Sequence changes at the interface of a minibinder with thioredoxin

The target is thioredoxin from an unclassified Pseudomonas.

Target sequence: MPLIPVHGLSDLRELLESTRRQHPSLLLVGSQQWPPCVELQPKIALLATVLPEIRFYAFNVDDYEEDFLHIPLMELFSARQIKYLPSQVLLPCNGEARVISTANVQEIEQELADMH

Starting binder sequence: NEEDEEELRRLRERLEALKREYKKQPGLYRKAKAKIRRLGGRASEADYERLEQIKLTSDGIFEDMLSVFNQIVPLMRRMARKAAAAAQQ

Co-folded model of the target and the binder:
Amino acid sequence: MPLIPVHGLSDLRELLESTRRQHPSLLLVGSQQWPPCVELQPKIALLATVLPEIRFYAFNVDDYEEDFLHIPLMELFSARQIKYLPSQVLLPCNGEARVISTANVQEIEQELADMH
Amino acid sequence: NEEDEEELRRLRERLEALKREYKKQPGLYRKAKAKIRRLGGRASEADYERLEQIKLTSDGIFEDMLSVFNQIVPLMRRMARKAAAAAQQ
């Protein structure tokens, strides 16, 4: 399962603010300009191939480089505790979005297994 | 008013400075990582600590940018309320 790109603030807001979803999901928030994000992305993509029941999303802040000063985006990040890049956000079928405190892929996999 | 406009200008200037520092971090990270790759097993604890420090610095700058945005938002809302109130008089 490839990572599903999230384009635009409206779609990102809906994904983060919803508390009911058809599939348990993970959102990867990152930048192609920041090497730790680049290093993590293929590991998450591999994880997506072994966990087909989970939807994997990616939001790239680079598409908003000029809008990095974009107040609604930064407000959303602050409200959802997205304080650094990369950030990994659990999106359960029922419940609030939750930022994971780890970027370790094995620990992320465990968090996804526990989300069921 | 003039105080609000001056504060907004200062916050925008701070945000631009943070953005400039943030944009330097990828280059520093790549350089530090290239040194570790070149050294292989001979890379020291200090070399890995340098790489970690760059990550922490980058995270700190990102958080500082969010903090500045959190100051800008209520200021802009206050300025809009004052402008609306003035237009009704």

All structures and binding effects described here are computed predictions, and none is an experimental measurement.

The first variant, K55F in the binder's second helix, ranks lower than the starting sequence. The lysine only grazes target W34 and P36, whereas the phenylalanine rests against P36 and A103, and binder E63 gains a hydrogen bond to target Y84. These added contacts do not explain the decline, and the starting design remains the parent sequence.

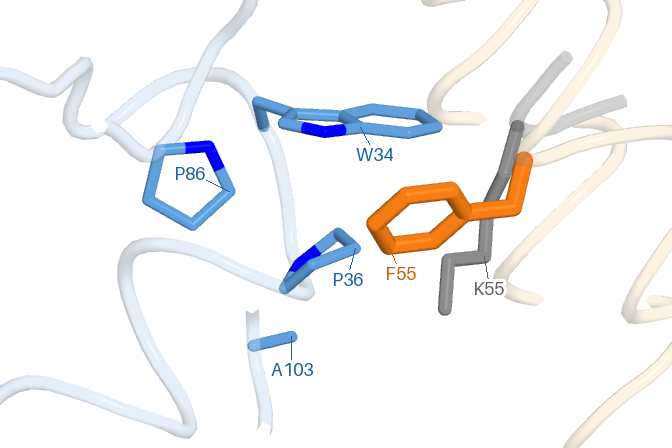
K55F near target W34, P36, P86 and A103, with the old side chain in gray, the new one in orange and target residues in blue. The close-ups each come from a single predicted structure, whose polar contacts are dashed; the text goes by what most predictions agree on, which may be fewer bonds.

R14E, in the first helix, leaves the ranking essentially unchanged and is not retained. Neither side chain makes a lasting contact with the target, which probably explains why reversing the charge matters so little.

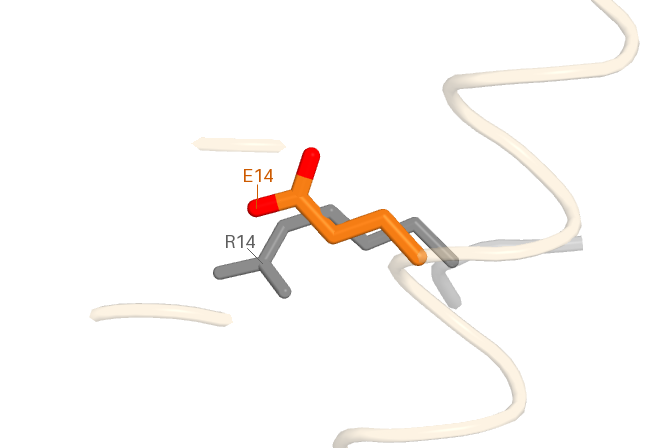
R14E, with no target residue near enough to be drawn.

The variant Y29M/E63Y is predicted to bind far worse. In the parent sequence, Y29 lies against target W34, P35 and P36, while E63 only brushes target K83. The variant cannot be placed reliably on the target, so its contacts are unknown. Losing an aromatic ring beside a tryptophan and prolines is a plausible cause, but the bulkier residue at 63 may also contribute.

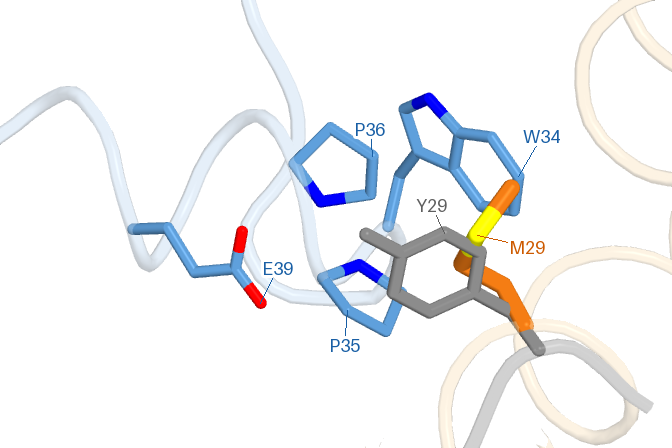
Y29M near target W34, P35, P36 and E39, with the variant superimposed on the earlier design's pose.

K33F/F69L ranks worse. Binder K33 forms a salt bridge with target E39, and the phenylalanine replacing it finds no stable partner. At binder position 69, leucine keeps the contacts that phenylalanine makes with target I71 and M74 but no longer reaches target L69. Either loss could account for the result.

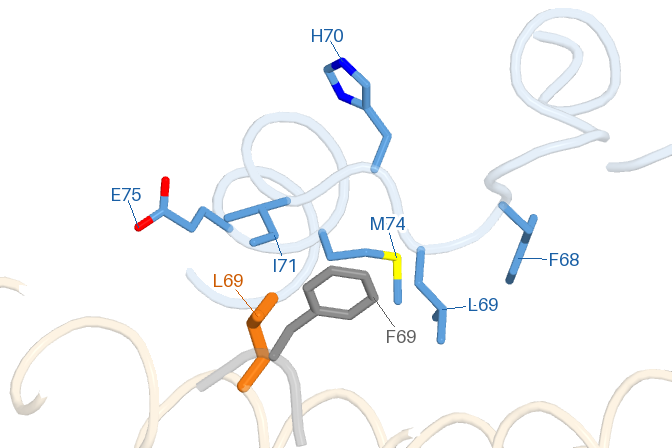
F69L among target F68, L69, H70, I71, M74 and E75.

With Y22W/L66F, predicted binding stays about the same. Binder Y22 scarcely reaches target L85, whereas the tryptophan meets Q33 and W34. The phenylalanine at 66 keeps the leucine's contacts with target M74 and K83 and adds F77 and S78. Binder E63 also gains a hydrogen bond to target Y84, but binder F62 loses touch with F77, K83 and Y84. The larger rings may simply redistribute the packing, and neither is carried forward.

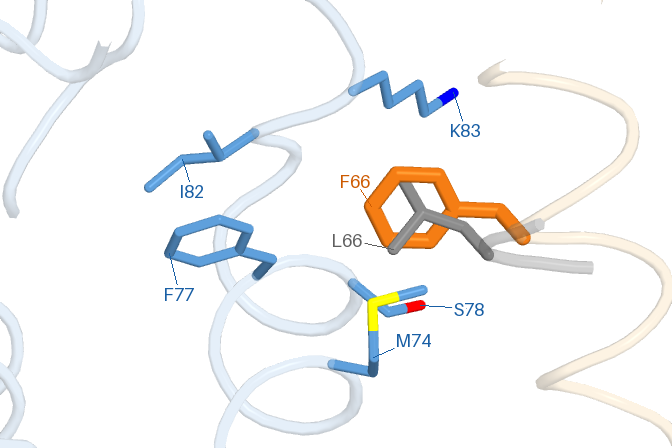
L66F beside target M74, F77, S78, I82 and K83.

F69N/N70D is predicted to bind better. The asparagine at binder position 69 gives up the ring's contact with target L69, stays against I71 and M74, and adds a hydrogen bond to the backbone of I71. At 70, aspartate preserves the hydrogen bond to target S78. An amide that satisfies a backbone group while still touching its nonpolar neighbors may suit this site, although the two changes cannot be credited separately. Both enter the parent sequence.

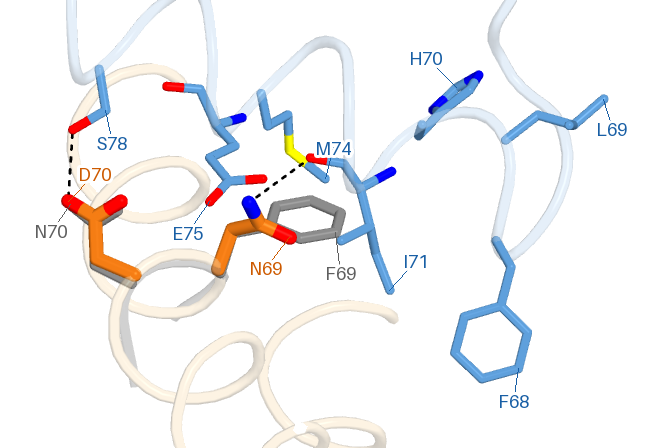
F69N/N70D with target F68, L69, H70, I71, M74, E75 and S78.

S58D/L66Y ranks far lower than this new parent sequence, in which binder S58 sits against target W34 and L66 against M74 and F77. No dependable model of the complex emerges. Aspartate would bring a charge up to the tryptophan ring, and tyrosine would add bulk and a hydroxyl to a largely nonpolar site. Either could be costly, and the pair does not distinguish them.

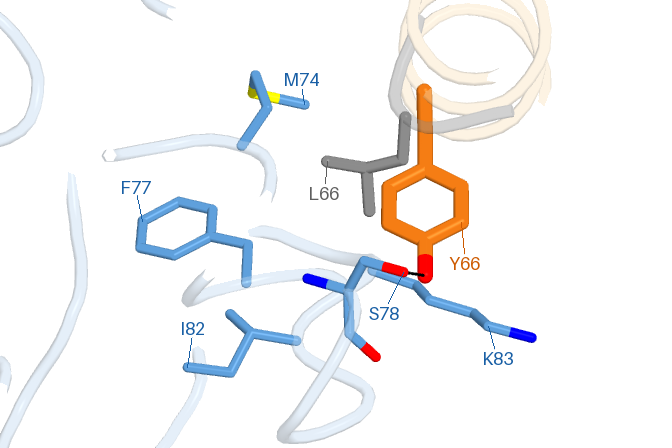
L66Y near target M74, F77, S78, I82 and K83.

The single change S58A is expected to help. Alanine contacts target W34 just as serine does, so the gain involves no new partner. A methyl group probably suits the indole ring better than a hydroxyl that must shed water, and alanine also favors helix formation. A preference for a small nonpolar residue would fit the preceding aspartate variant as well. The parent sequence now carries S58A/F69N/N70D.

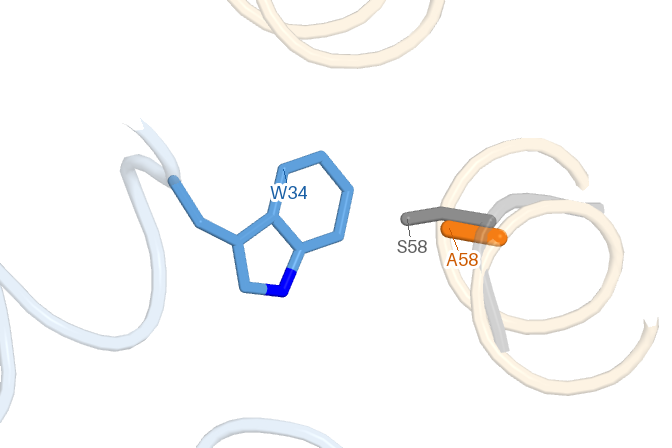
S58A next to target W34.

L15H/K55E is predicted to weaken binding. In the current parent sequence, binder L15 touches target M74 and K55 lies along target P36. The histidine meets target L69 instead, and the glutamate makes only glancing contact with W34 and P36. The hydrogen bond from binder N69 to the I71 backbone also disappears. Poorer nonpolar packing at either changed position may be responsible.

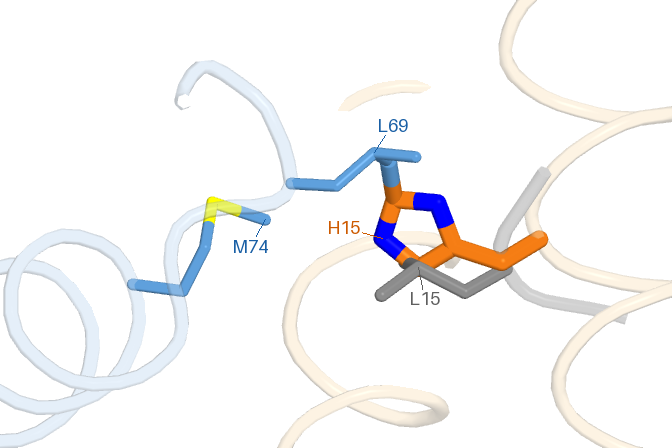
L15H with target L69 and M74.

Y29H also ranks lower. Histidine touches the same target residues as tyrosine, namely W34, P35 and P36, so the contacts alone do not explain the difference. Its smaller, more polar ring may cover this surface less well. Together with the earlier methionine variant, this suggests that the site favors a large aromatic side chain.

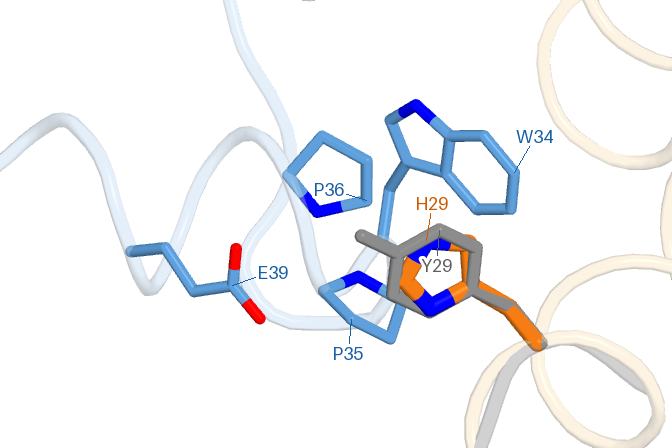
Y29H against target W34, P35, P36 and E39.

E63Q makes no appreciable difference to the ranking. The glutamate is at the limit of contact with target K83, and the glutamine settles against it. Neither the closer approach nor the lost charge seems important, and the parent sequence keeps E63.

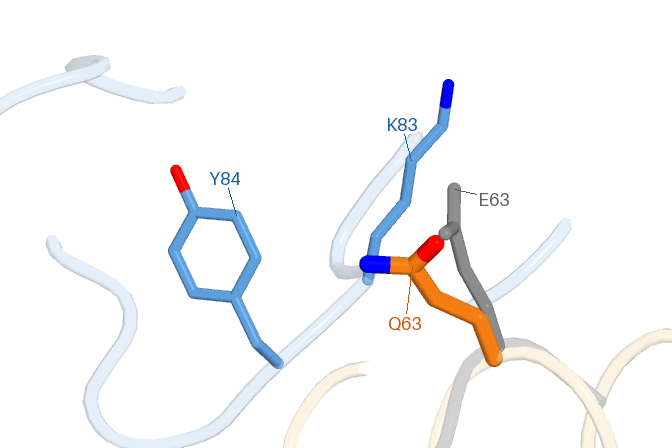
E63Q beside target K83 and Y84.

The pair D59E/D70M is expected to hurt binding. Glutamate at 59 retains the aspartate's contact with target Y84. Methionine at 70 spreads across target M74, E75 and S78 but cannot keep the hydrogen bond to S78. Binder Y29 and L66 pick up contacts with target E39 and S78, respectively, while binder L15 leaves M74 and N69 loses its backbone hydrogen bond. The extra packing may not repay the lost polar interactions, although a cost from D59E cannot be excluded.

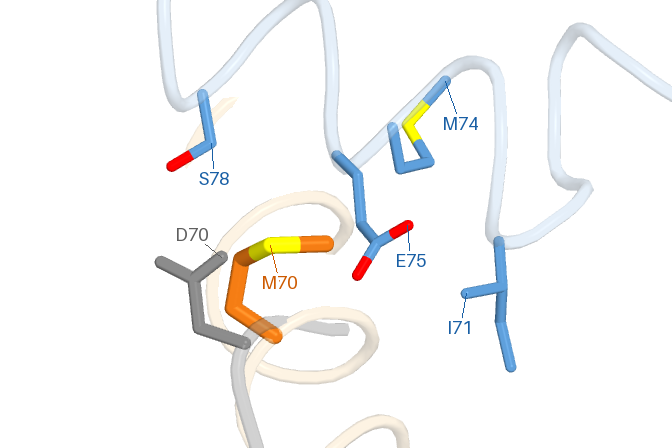
D70M near target I71, M74, E75 and S78.

K55R ranks worse despite conserving the positive charge. The lysine lies against target P36, whereas the arginine loses that contact and only skims W34. Contact with P36 cannot be the whole explanation, because phenylalanine makes it too and also ranks lower. The particular shape and flexibility of lysine may suit this spot.

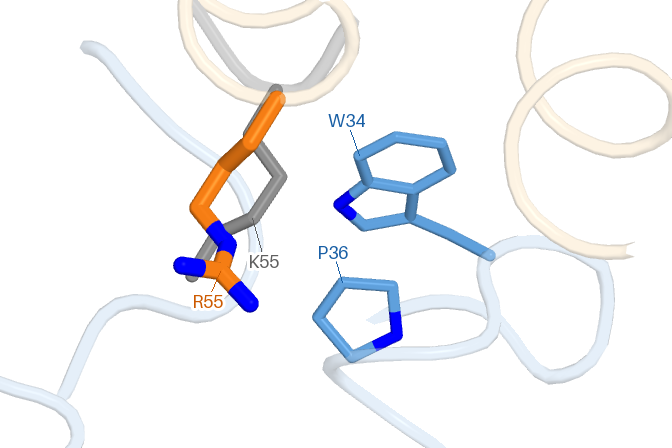
K55R near target W34 and P36.

L66K is predicted to bind much worse. Lysine still touches target M74, as leucine does, but binder L15 loses its contact with M74 and binder N69 no longer bonds to the I71 backbone. A likely reason is that a charged group is poorly accommodated beside the methionine and unsettles the surrounding interface. This agrees with the tolerance of nonpolar phenylalanine in Y22W/L66F.

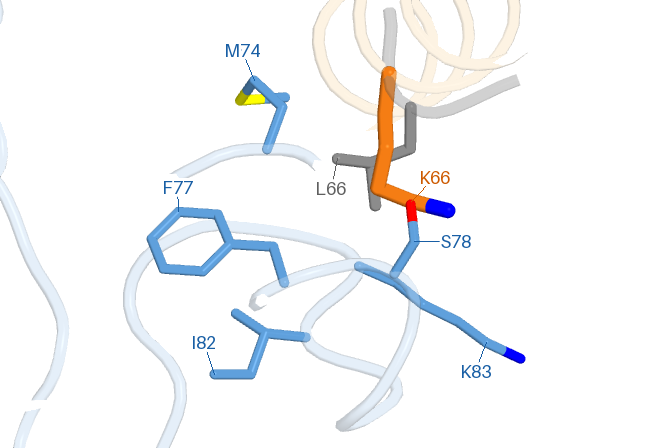
L66K among target M74, F77, S78, I82 and K83.

P26L/L66F ranks far lower. In the parent sequence, binder P26 nestles against target Q33 and W34, and L66 against M74, but the variant's position on the target is too uncertain to assign contacts. Proline both restrains the backbone and offers a compact ring to the tryptophan. The earlier tolerance of L66F casts suspicion on P26L, though only tentatively, since that variant had a different parent sequence and a different accompanying change.

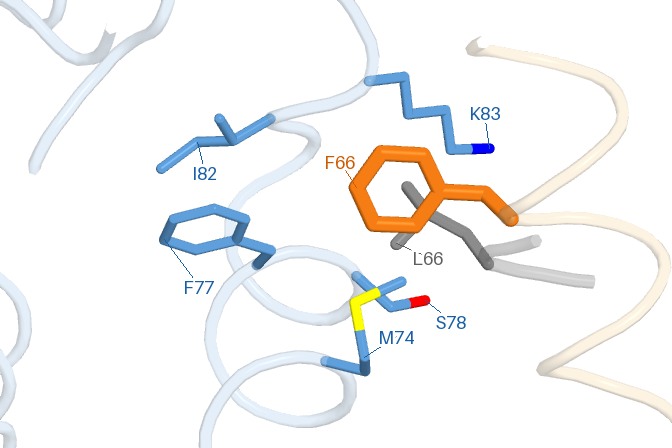
L66F with target M74, F77, S78, I82 and K83.

For K19A, the ranking is about level with the parent sequence. Binder K19 forms a salt bridge with target D67 and both touches and hydrogen-bonds to the backbone of F68 and L69, whereas alanine hardly reaches this loop. Meanwhile, binder L15 shifts from target M74 to L69, binder F62 and M65 gain contact with target F68, and binder E16 no longer sits near the like-charged D67. These adjustments may offset the lost interactions. The change is not kept.

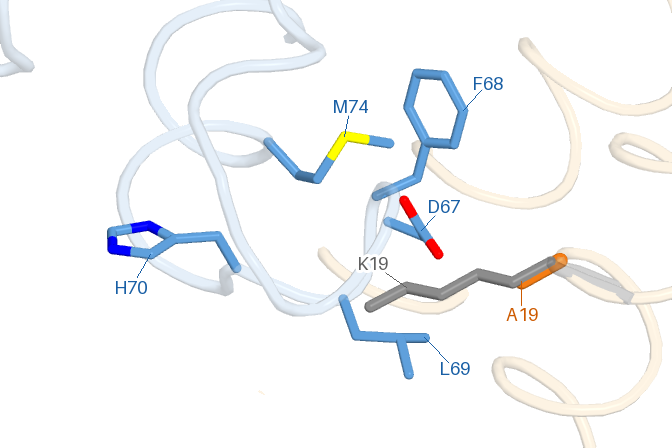
K19A beside target D67, F68, L69, H70 and M74.

F62Q is predicted to weaken binding greatly. The phenylalanine is surrounded by target L69, F77, K83, Y84 and L85, while the glutamine only brushes F68, K83 and Y84. Binder L15 loses target M74, and N69 loses its backbone hydrogen bond. A new hydrogen bond from binder R30 to the backbone of target Q33 and a contact between binder L66 and target K83 do not compensate. The ring appears to be a hydrophobic anchor that a polar amide cannot replace.

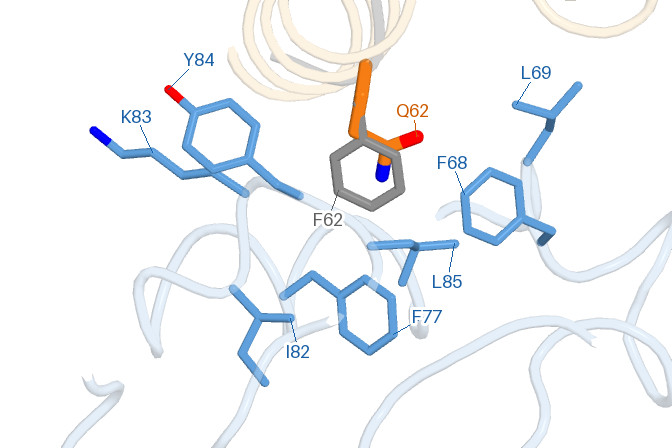
F62Q among target F68, L69, F77, I82, K83, Y84 and L85.

D70T ranks lower. The aspartate hydrogen-bonds to target S78, which the threonine scarcely reaches. Elsewhere, binder L15 trades target M74 for L69, and binder L66 gains target K83. Both threonine and methionine lack the bond that asparagine and aspartate make, suggesting that position 70 needs a polar group with enough reach to engage the serine.

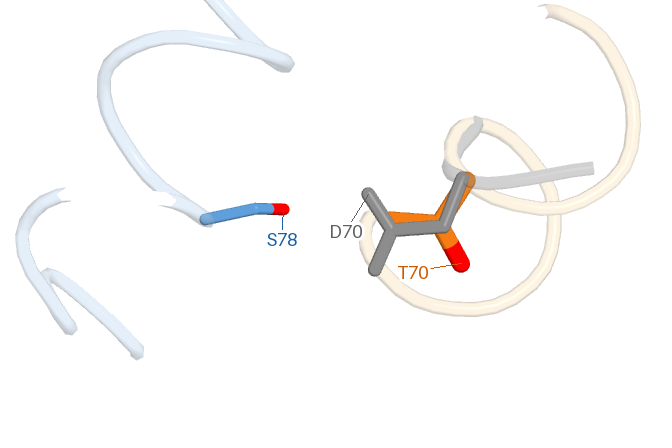
D70T next to target S78.

The best design overall is therefore S58A/F69N/N70D, which ranks far higher than the starting sequence and has a confidently predicted interface.

Final binder sequence: NEEDEEELRRLRERLEALKREYKKQPGLYRKAKAKIRRLGGRASEADYERLEQIKLTADGIFEDMLSVNDQIVPLMRRMARKAAAAAQQ

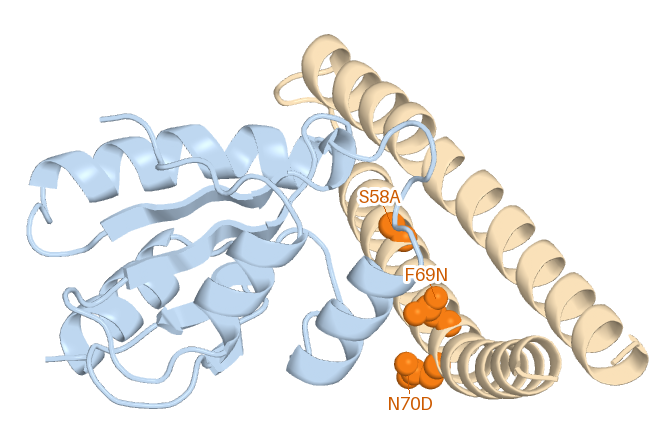
The whole final complex, with the target in pale blue, the binder in pale orange and the side chains that differ from the start as orange spheres.

The predictions favor a binder that covers two largely nonpolar regions of this thioredoxin. In the region formed by target L69, M74, F77, Y84 and L85, they favor an aromatic anchor at binder position 62 and a hydrophobic residue such as leucine at 66. Around target W34, P35 and P36, they favor tyrosine at 29, a small nonpolar residue at 58 and lysine at 55. Proline at 26 also seems worth preserving, although it is never changed alone.

Beside this packing, the models favor short polar side chains that reach specific partners: asparagine at 69 for the backbone of target I71, together with aspartate at 70 for target S78. Salt bridges from binder K33 to target E39 and from binder R77 to target E75 persist, but their individual value is untested. Position 14 tolerates a charge reversal, 63 accepts glutamine, and K19 can give way to alanine despite its extensive contacts.

The changes to avoid, by these predictions, are a polar residue at 62, a charge at 66, a smaller or nonaromatic residue at 29, and loss of the hydrogen bond at 70. Added bulk is no dependable route to stronger predicted binding, since larger side chains can gain contacts without improving the ranking.